How can a small helical protein grip a surface that mixes oily side chains with charged ones? The target, an Ada DNA repair metal-binding domain-containing protein, offers leucine, isoleucine and proline alongside several arginines and an aspartate. A 68-residue minibinder meets this site mainly with its first and third helices.

Target sequence: MTPARTYTLLSAAGSYSSTTPGTLGGHRRSRIYGRLDCPSALRAIARGGYVQHRVFFADESTAVEAGYRPCGVCMREAYAAWKRAAR

Starting binder: SREEMENIIDTLEDIAGAIKSPRARRKLLAMIREFRRMVRAGGPGALAMMRMKVAKFAEENEEEMEKS

Here is the predicted structure of the unmutated complex.
């Protein structure tokens, strides 16, 4: 039996441990969230320096409540809506 | 550094747990196994090789996203 993996996720209240993996990723310096497989995020991981700022969210509403904005590359529709609301 | 390599692996494992595509998840899991062996071996250039393989995976994901 493989032991259950735990994940560190982020919320508006802070970090917490979960047995369910996050569905979205974020960068705490830029405050941008996006898909876990976003090519821009993966390239940043490959370059180094990105991983130490990477955070994970259970869902989009959690990311938004934590003060993060959608990625303009992999979350195009959410980003467009966010831009309209910010005007 | 070994710390940076471990951080990359941990991040990739979190991604693998959430990825929906079985093909992409299988590739990612295989890549993670290879990376863990490279960290245990501790050879020169392991980090650079890991970074190169992650960049290749990113390129593949970008191509798949453009097709959807």
């Amino acid at each position: 039996m493989t032991p259950a993996r735990t994940y560190t996720l982020l919320s508006a209240a802070g970090s917490y441990s979960s047995t369910t993996p996050g569905t979205l990723g974020g960068h705490r310096r830029s405050r941008i969230y996006g898909r876990l497989d976003c090519p821009s995020a993966l390239r940043a991981i490959a370059r180094g320096g990105y991983v130490q700022h990477r955070v994970f969210f259970a869902d989009e509403s959690t990311a938004v409540e934590a003060g993060y904005r959608p990625c303009g590359v992999c979350m195009r529709e959410a980003y467009a809506a966010w831009k309209r609301a910010a005007r | 550094s070994r710390e940076e390599m471990e951080n990359i692996i941990d991040t990739l494992e979190d991604i693998a747990g959430a990825i929906k595509s079985p093909r992409a998840r299988r590739k990612l899991l295989a890549m993670i196994r290879e990376f863990r062996r490279m960290v245990r071996a501790g050879g020169p250039g392991a980090l650079a090789m890991m970074r190169m393989k992650v960049a290749k995976f990113a390129e593949e994901n970008e191509e798949e996203m453009e097709k959807s």

All structures and binding outcomes here are computed, and none has been checked by experiment. Each mutant carries edits to the binder and is compared with the parent, the best design so far.

## Mutant 1

Q: What does I8Y+A55E+E62D do?

A: Predicted affinity decreases, and the mutant cannot be placed reliably. In the parent, I8 packs on target I45, A55 grazes target A46, and E62 touches target P39 while pairing with R43. Added bulk or charge may disturb the fit, but no single edit can be blamed.

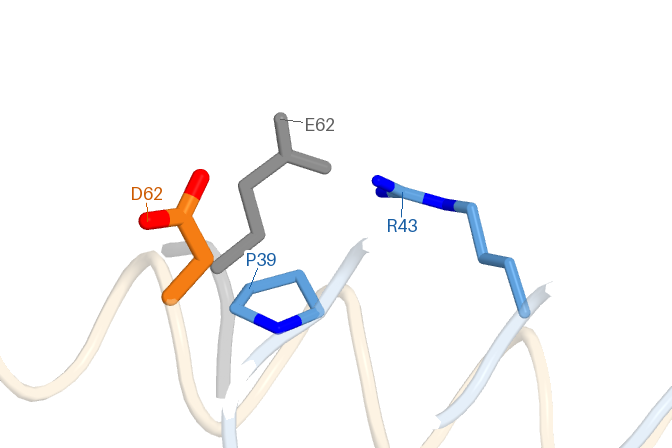
E62D beside target P39 and R43, with the old side chain gray, the new one orange and target residues blue. Throughout, dashed lines are the polar contacts of just the one model drawn; the text counts only contacts that most of the models share.

## Mutant 2

Q: What if R51D reverses a charge in helix 3?

A: Predicted affinity decreases. Binder R51 lies against target A46 and hydrogen-bonds to its backbone; with aspartate, no dependable pose emerges. A short acid probably cannot replace that long hydrogen-bond donor.

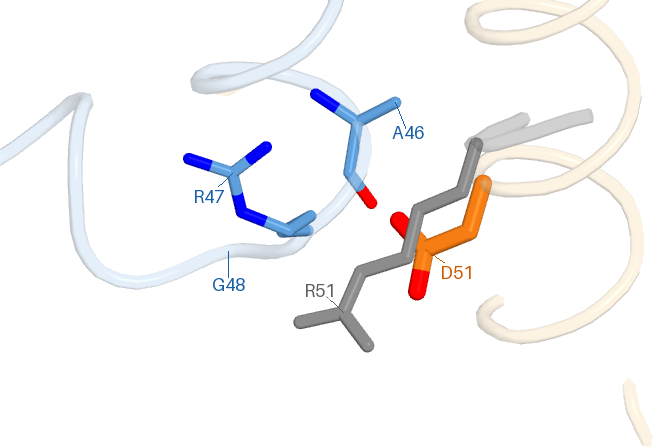
R51D near target A46, R47 and G48.

## Mutant 3

Q: How does R51Y fare?

A: Again predicted affinity decreases, leaving the pose uncertain. Tyrosine is large and uncharged, so the second failure suggests that arginine's flexible reach to the backbone of target A46 matters more than bulk.

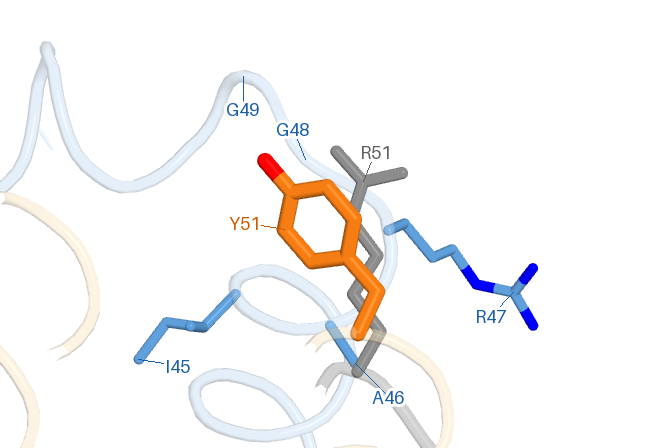
R51Y near target I45 through G49.

## Mutant 4

Q: What comes of G17N+E59D?

A: Predicted affinity increases, and this becomes the parent. Binder N17, like the glycine, only brushes the target. D59 forms a salt bridge with target R43, where E59 has no steady contact. Binder T11 and D14 also engage target R54, and A58 reaches target R43, although N61 leaves target L42. The new charge pairs plausibly help, but neither edit is tested alone.

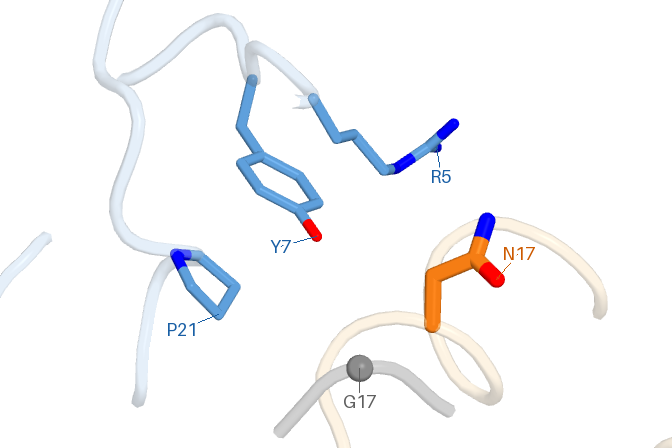
G17N near target R5, Y7 and P21.

## Mutant 5

Q: What does T11Y change in helix 1?

A: The edit increases predicted affinity and is kept. Threonine packs on target I45, V51 and R54. Tyrosine gives up V51 but reaches target F56 and hydrogen-bonds to the backbone of target L36, which may explain the gain.

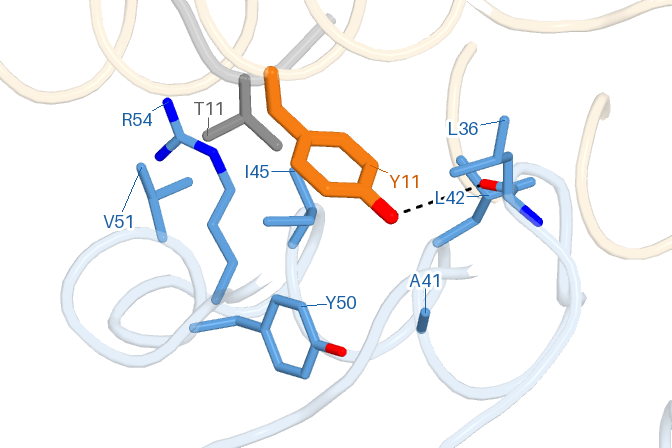
T11Y among target L36, I45, V51 and R54.

## Mutant 6

Q: How does I19M affect the loop after helix 1?

A: Predicted affinity decreases. Binder I19 rests on target D37, whereas methionine scarcely meets it, and binder A18 slips off target P21. The stiffer, branched isoleucine may hold this corner together better.

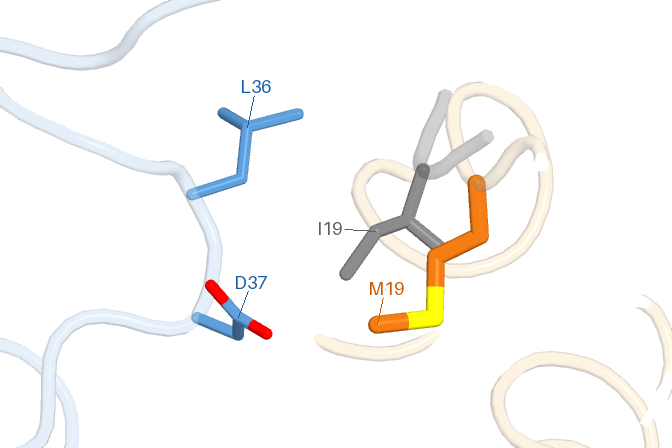
I19M beside target L36 and D37.

## Mutant 7

Q: What happens with N17D?

A: Predicted affinity is essentially unchanged, so N17 stays. Aspartate replaces glancing contacts with a salt bridge to target R5 and a hydrogen bond and packing with target Y7. These may only repay the cost of shedding water.

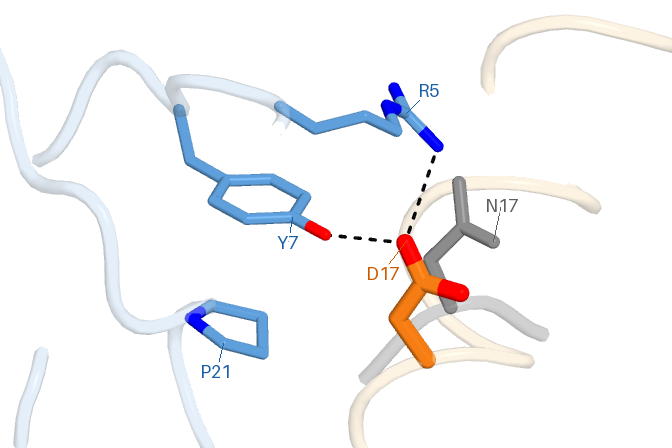
N17D near target R5, Y7 and P21.

## Mutant 8

Q: And A18N, at the end of helix 1?

A: Here predicted affinity decreases. Alanine sits on target P21; asparagine instead touches target L36 and hydrogen-bonds to the backbone of target G22. A small nonpolar group seems to suit this spot better, despite the new bond.

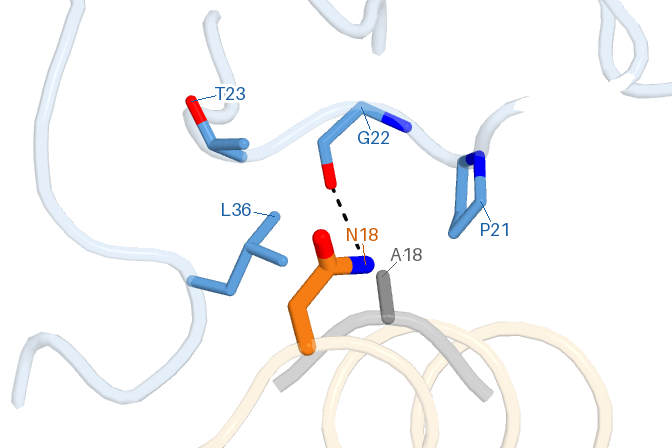
A18N among target P21, G22, T23 and L36.

## Mutant 9

Q: What follows from M65I in helix 3?

A: Predicted affinity increases, making this the parent. Isoleucine keeps methionine's contacts with target P39 and C74 but loses V73, while binder N61 settles against target P39. A compact hydrophobic side chain may fit more snugly around the proline.

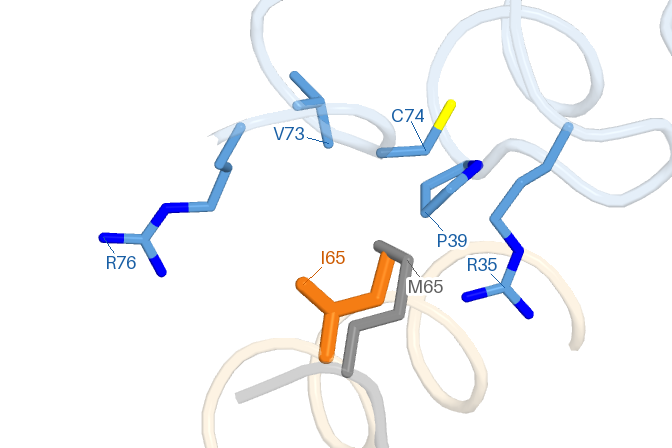
M65I near target P39, V73 and C74.

## Mutant 10

Q: What is the effect of I15T?

A: Predicted affinity decreases sharply. Binder I15 covers target L36 and F56, whereas threonine touches L36 and D37. The salt bridge from binder D14 to target R54 disappears, as does packing by binder A18 and A58. A smaller, polar residue probably undermines a hydrophobic anchor that positions its neighbors.

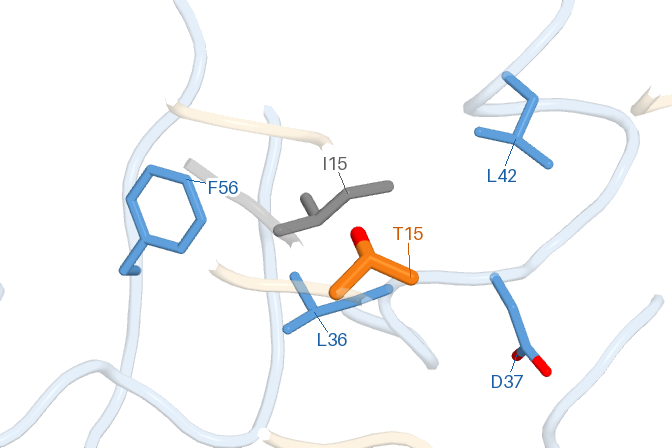
I15T among target L36, D37, L42 and F56.

## Mutant 11

Q: What does N7S+N61E do?

A: It brings a large decrease in predicted affinity. Binder S7 retains little of asparagine's contact with target V51. Binder N61 hydrogen-bonds to the backbone of target D37, but E61 puts a negative charge beside that acid. Binder Y11 and I65 also lose contacts. Repulsion is a likely cause, though the edits come together.

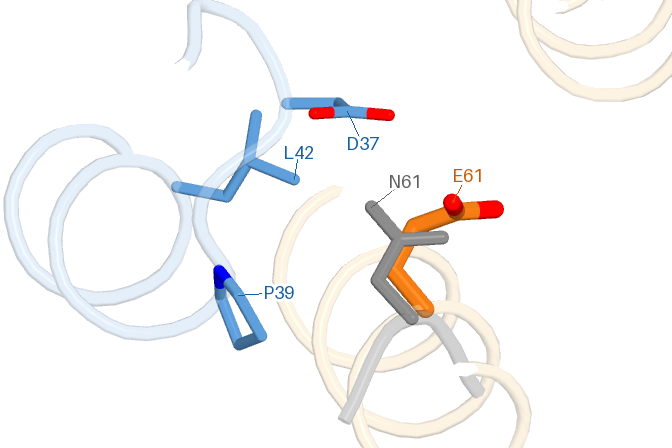
N61E near target D37, P39 and L42.

## Mutant 12

Q: What about N61E alone?

A: Predicted affinity again decreases steeply, so this edit suffices without N7S. Glutamate lacks the amide that donates to the backbone of target D37, and presumably repels its side chain. Binder Y11 also loses its bond to target L36.

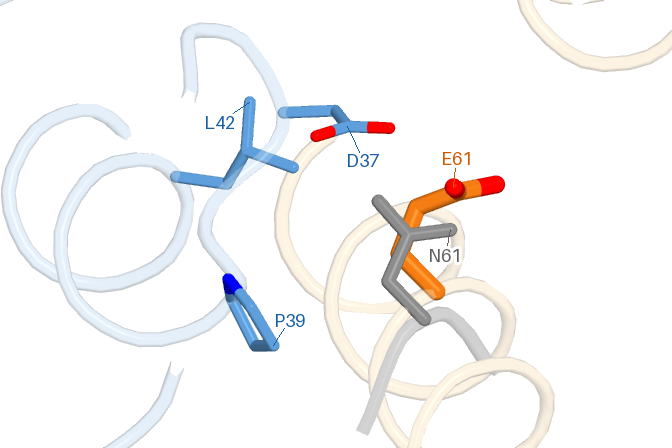
N61E, as a single edit, near target D37, P39 and L42.

## Mutant 13

Q: How does Y11S compare?

A: Predicted affinity increases, and serine is carried forward. It touches only target I45, giving up tyrosine's packing on target Y50 and R54 and its bond to L36. The contacts do not explain the gain. Since tyrosine improves on threonine and serine on tyrosine, size alone is no guide.

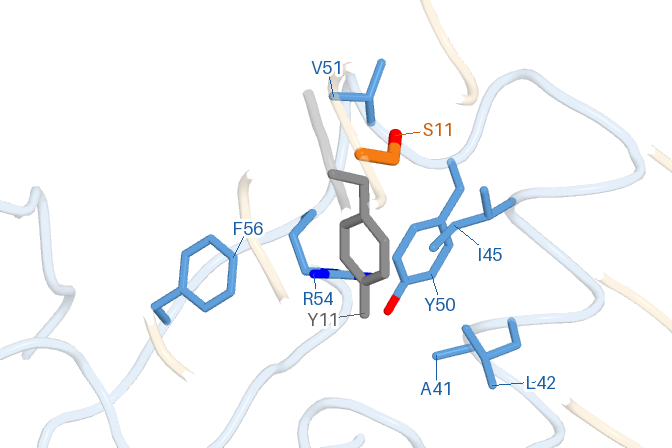
Y11S near target I45, Y50 and R54.

## Mutant 14

Q: What results from S11T+R51M+N61T?

A: Predicted affinity decreases greatly. Binder T11 adds contact with target V51. Binder M51 still packs on target A46, and T61 on target D37 and P39, but both backbone hydrogen bonds are gone, and binder V54 leaves target L42. Losing those bonds is a plausible cause, consistent with earlier mutants, though unproven in this combination.

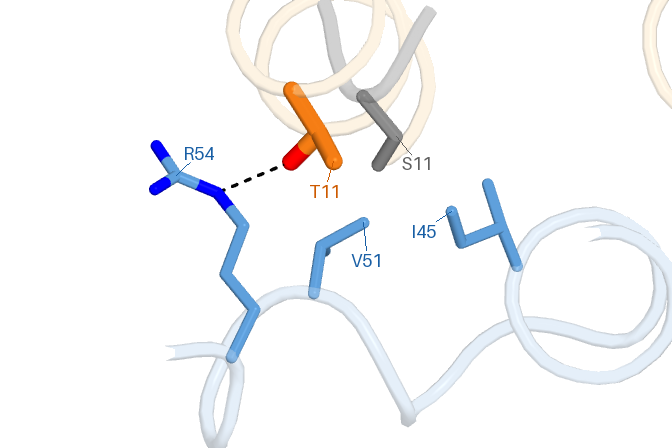
S11T near target I45, V51 and R54.

## Mutant 15

Q: Where does A18Y+I65E lead?

A: To a large decrease in predicted affinity. Tyrosine presses on target P21, G22 and L36, which alanine only skims in this parent. Binder E65 keeps target P39 but loses C74. Crowding at one end or charge on a nonpolar patch at the other could be responsible.

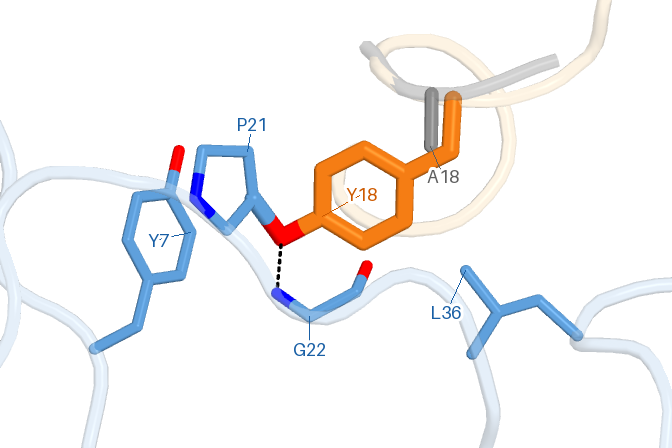
A18Y near target Y7, P21, G22 and L36, with the old binder laid onto the new pose.

## Mutant 16

Q: How does A18Q+I19W+E62A turn out?

A: Predicted affinity decreases markedly, with no trustworthy pose. Two edits add bulk where binder A18 and I19 approach target L36, and the third removes the acid that pairs with target R43. Their separate effects are unknown.

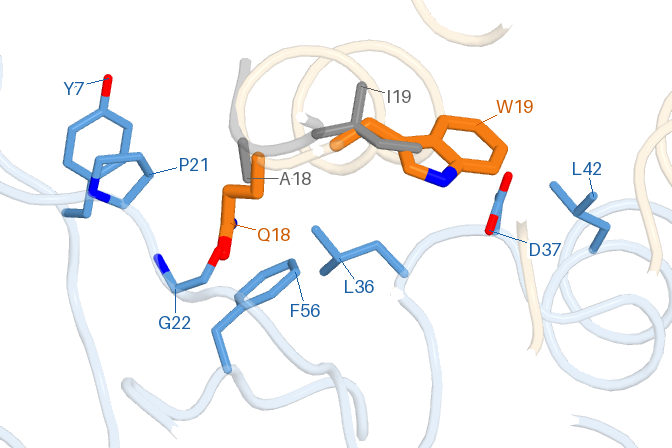
A18Q and I19W near target P21, G22, L36 and D37, with the mutant laid onto the parent's pose.

## Mutant 17

Q: What does I8L+S11A+E62D do?

A: Predicted affinity increases, and all three edits are kept. Binder L8 still packs on target I45, and D62 preserves the contact with target P39 and the salt bridge to R43. Binder A11 trades packing on I45 for a hydrogen bond from its backbone to target R54, while binder D14 leaves target F56. Credit cannot be divided, but E62D is tolerated here, which casts suspicion on its partners in mutant 1.

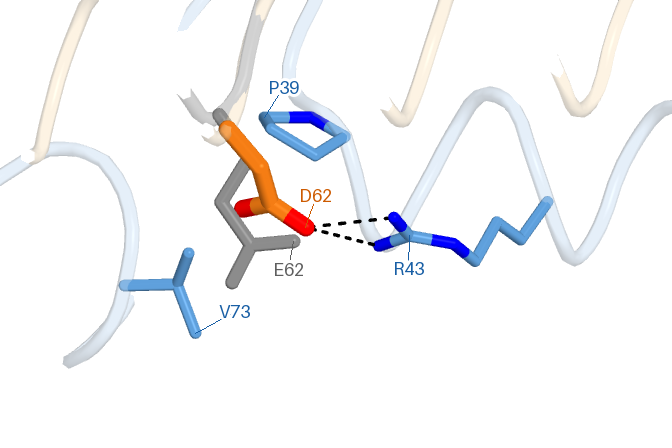
E62D near target P39, R43 and V73.

## Mutant 18

Q: What if D62K reverses that charge?

A: Predicted affinity decreases. Lysine still touches target P39 but cannot pair with R43, and probably repels it. The binder shifts, gaining contacts with target R5 and I45 but losing those of binder A11, I15 and I19 with target R54, L36 and D37, respectively.

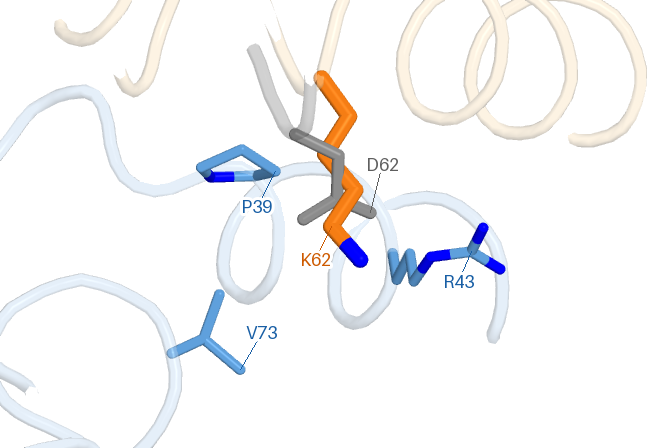
D62K near target P39, R43 and V73.

## The resulting design

Mutant 17 is the best overall, carrying I8L+T11A+G17N+E59D+E62D+M65I relative to the start. Its predicted affinity is far higher, and its interface is modelled with confidence.

Final binder: SREEMENLIDALEDIANAIKSPRARRKLLAMIREFRRMVRAGGPGALAMMRMKVAKFADENDEEIEKS

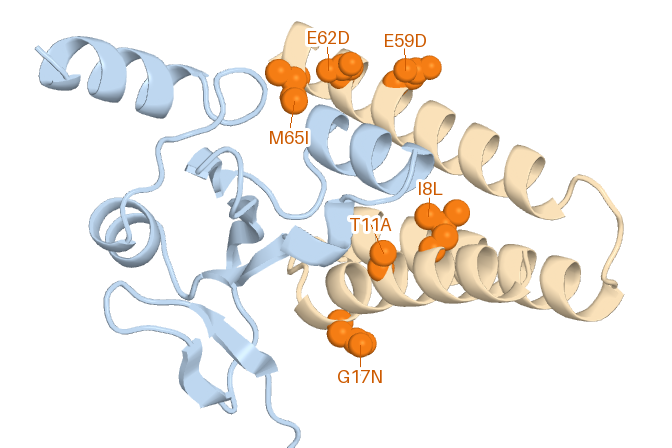
The final complex, with the target pale blue, the binder pale orange and side chains that differ from the start as orange spheres.

## What this target wants

The predictions favor a hydrophobic core. Binder L8 meets target I45, I15 meets L36, and I65 meets P39 and C74, while binder V54, F57 and A58 cover target L42. Binder position 18 does best as a small alanine, and 19 as isoleucine. Position 11 accepts very different side chains, with serine or alanine in the best designs.

Around this core, the predictions favor hydrogen-bond donors for the target's backbone, binder R51 for A46 and binder N61 for D37. They also favor acids facing arginines, binder D14 for target R54 and binder D59 and D62 for target R43.

The changes to avoid, by these predictions, are an acid at binder position 61, a positive charge at 62, a small polar residue at 15 and replacement of R51. Extra contacts alone, as at binder positions 17 and 18, do not guarantee higher predicted affinity.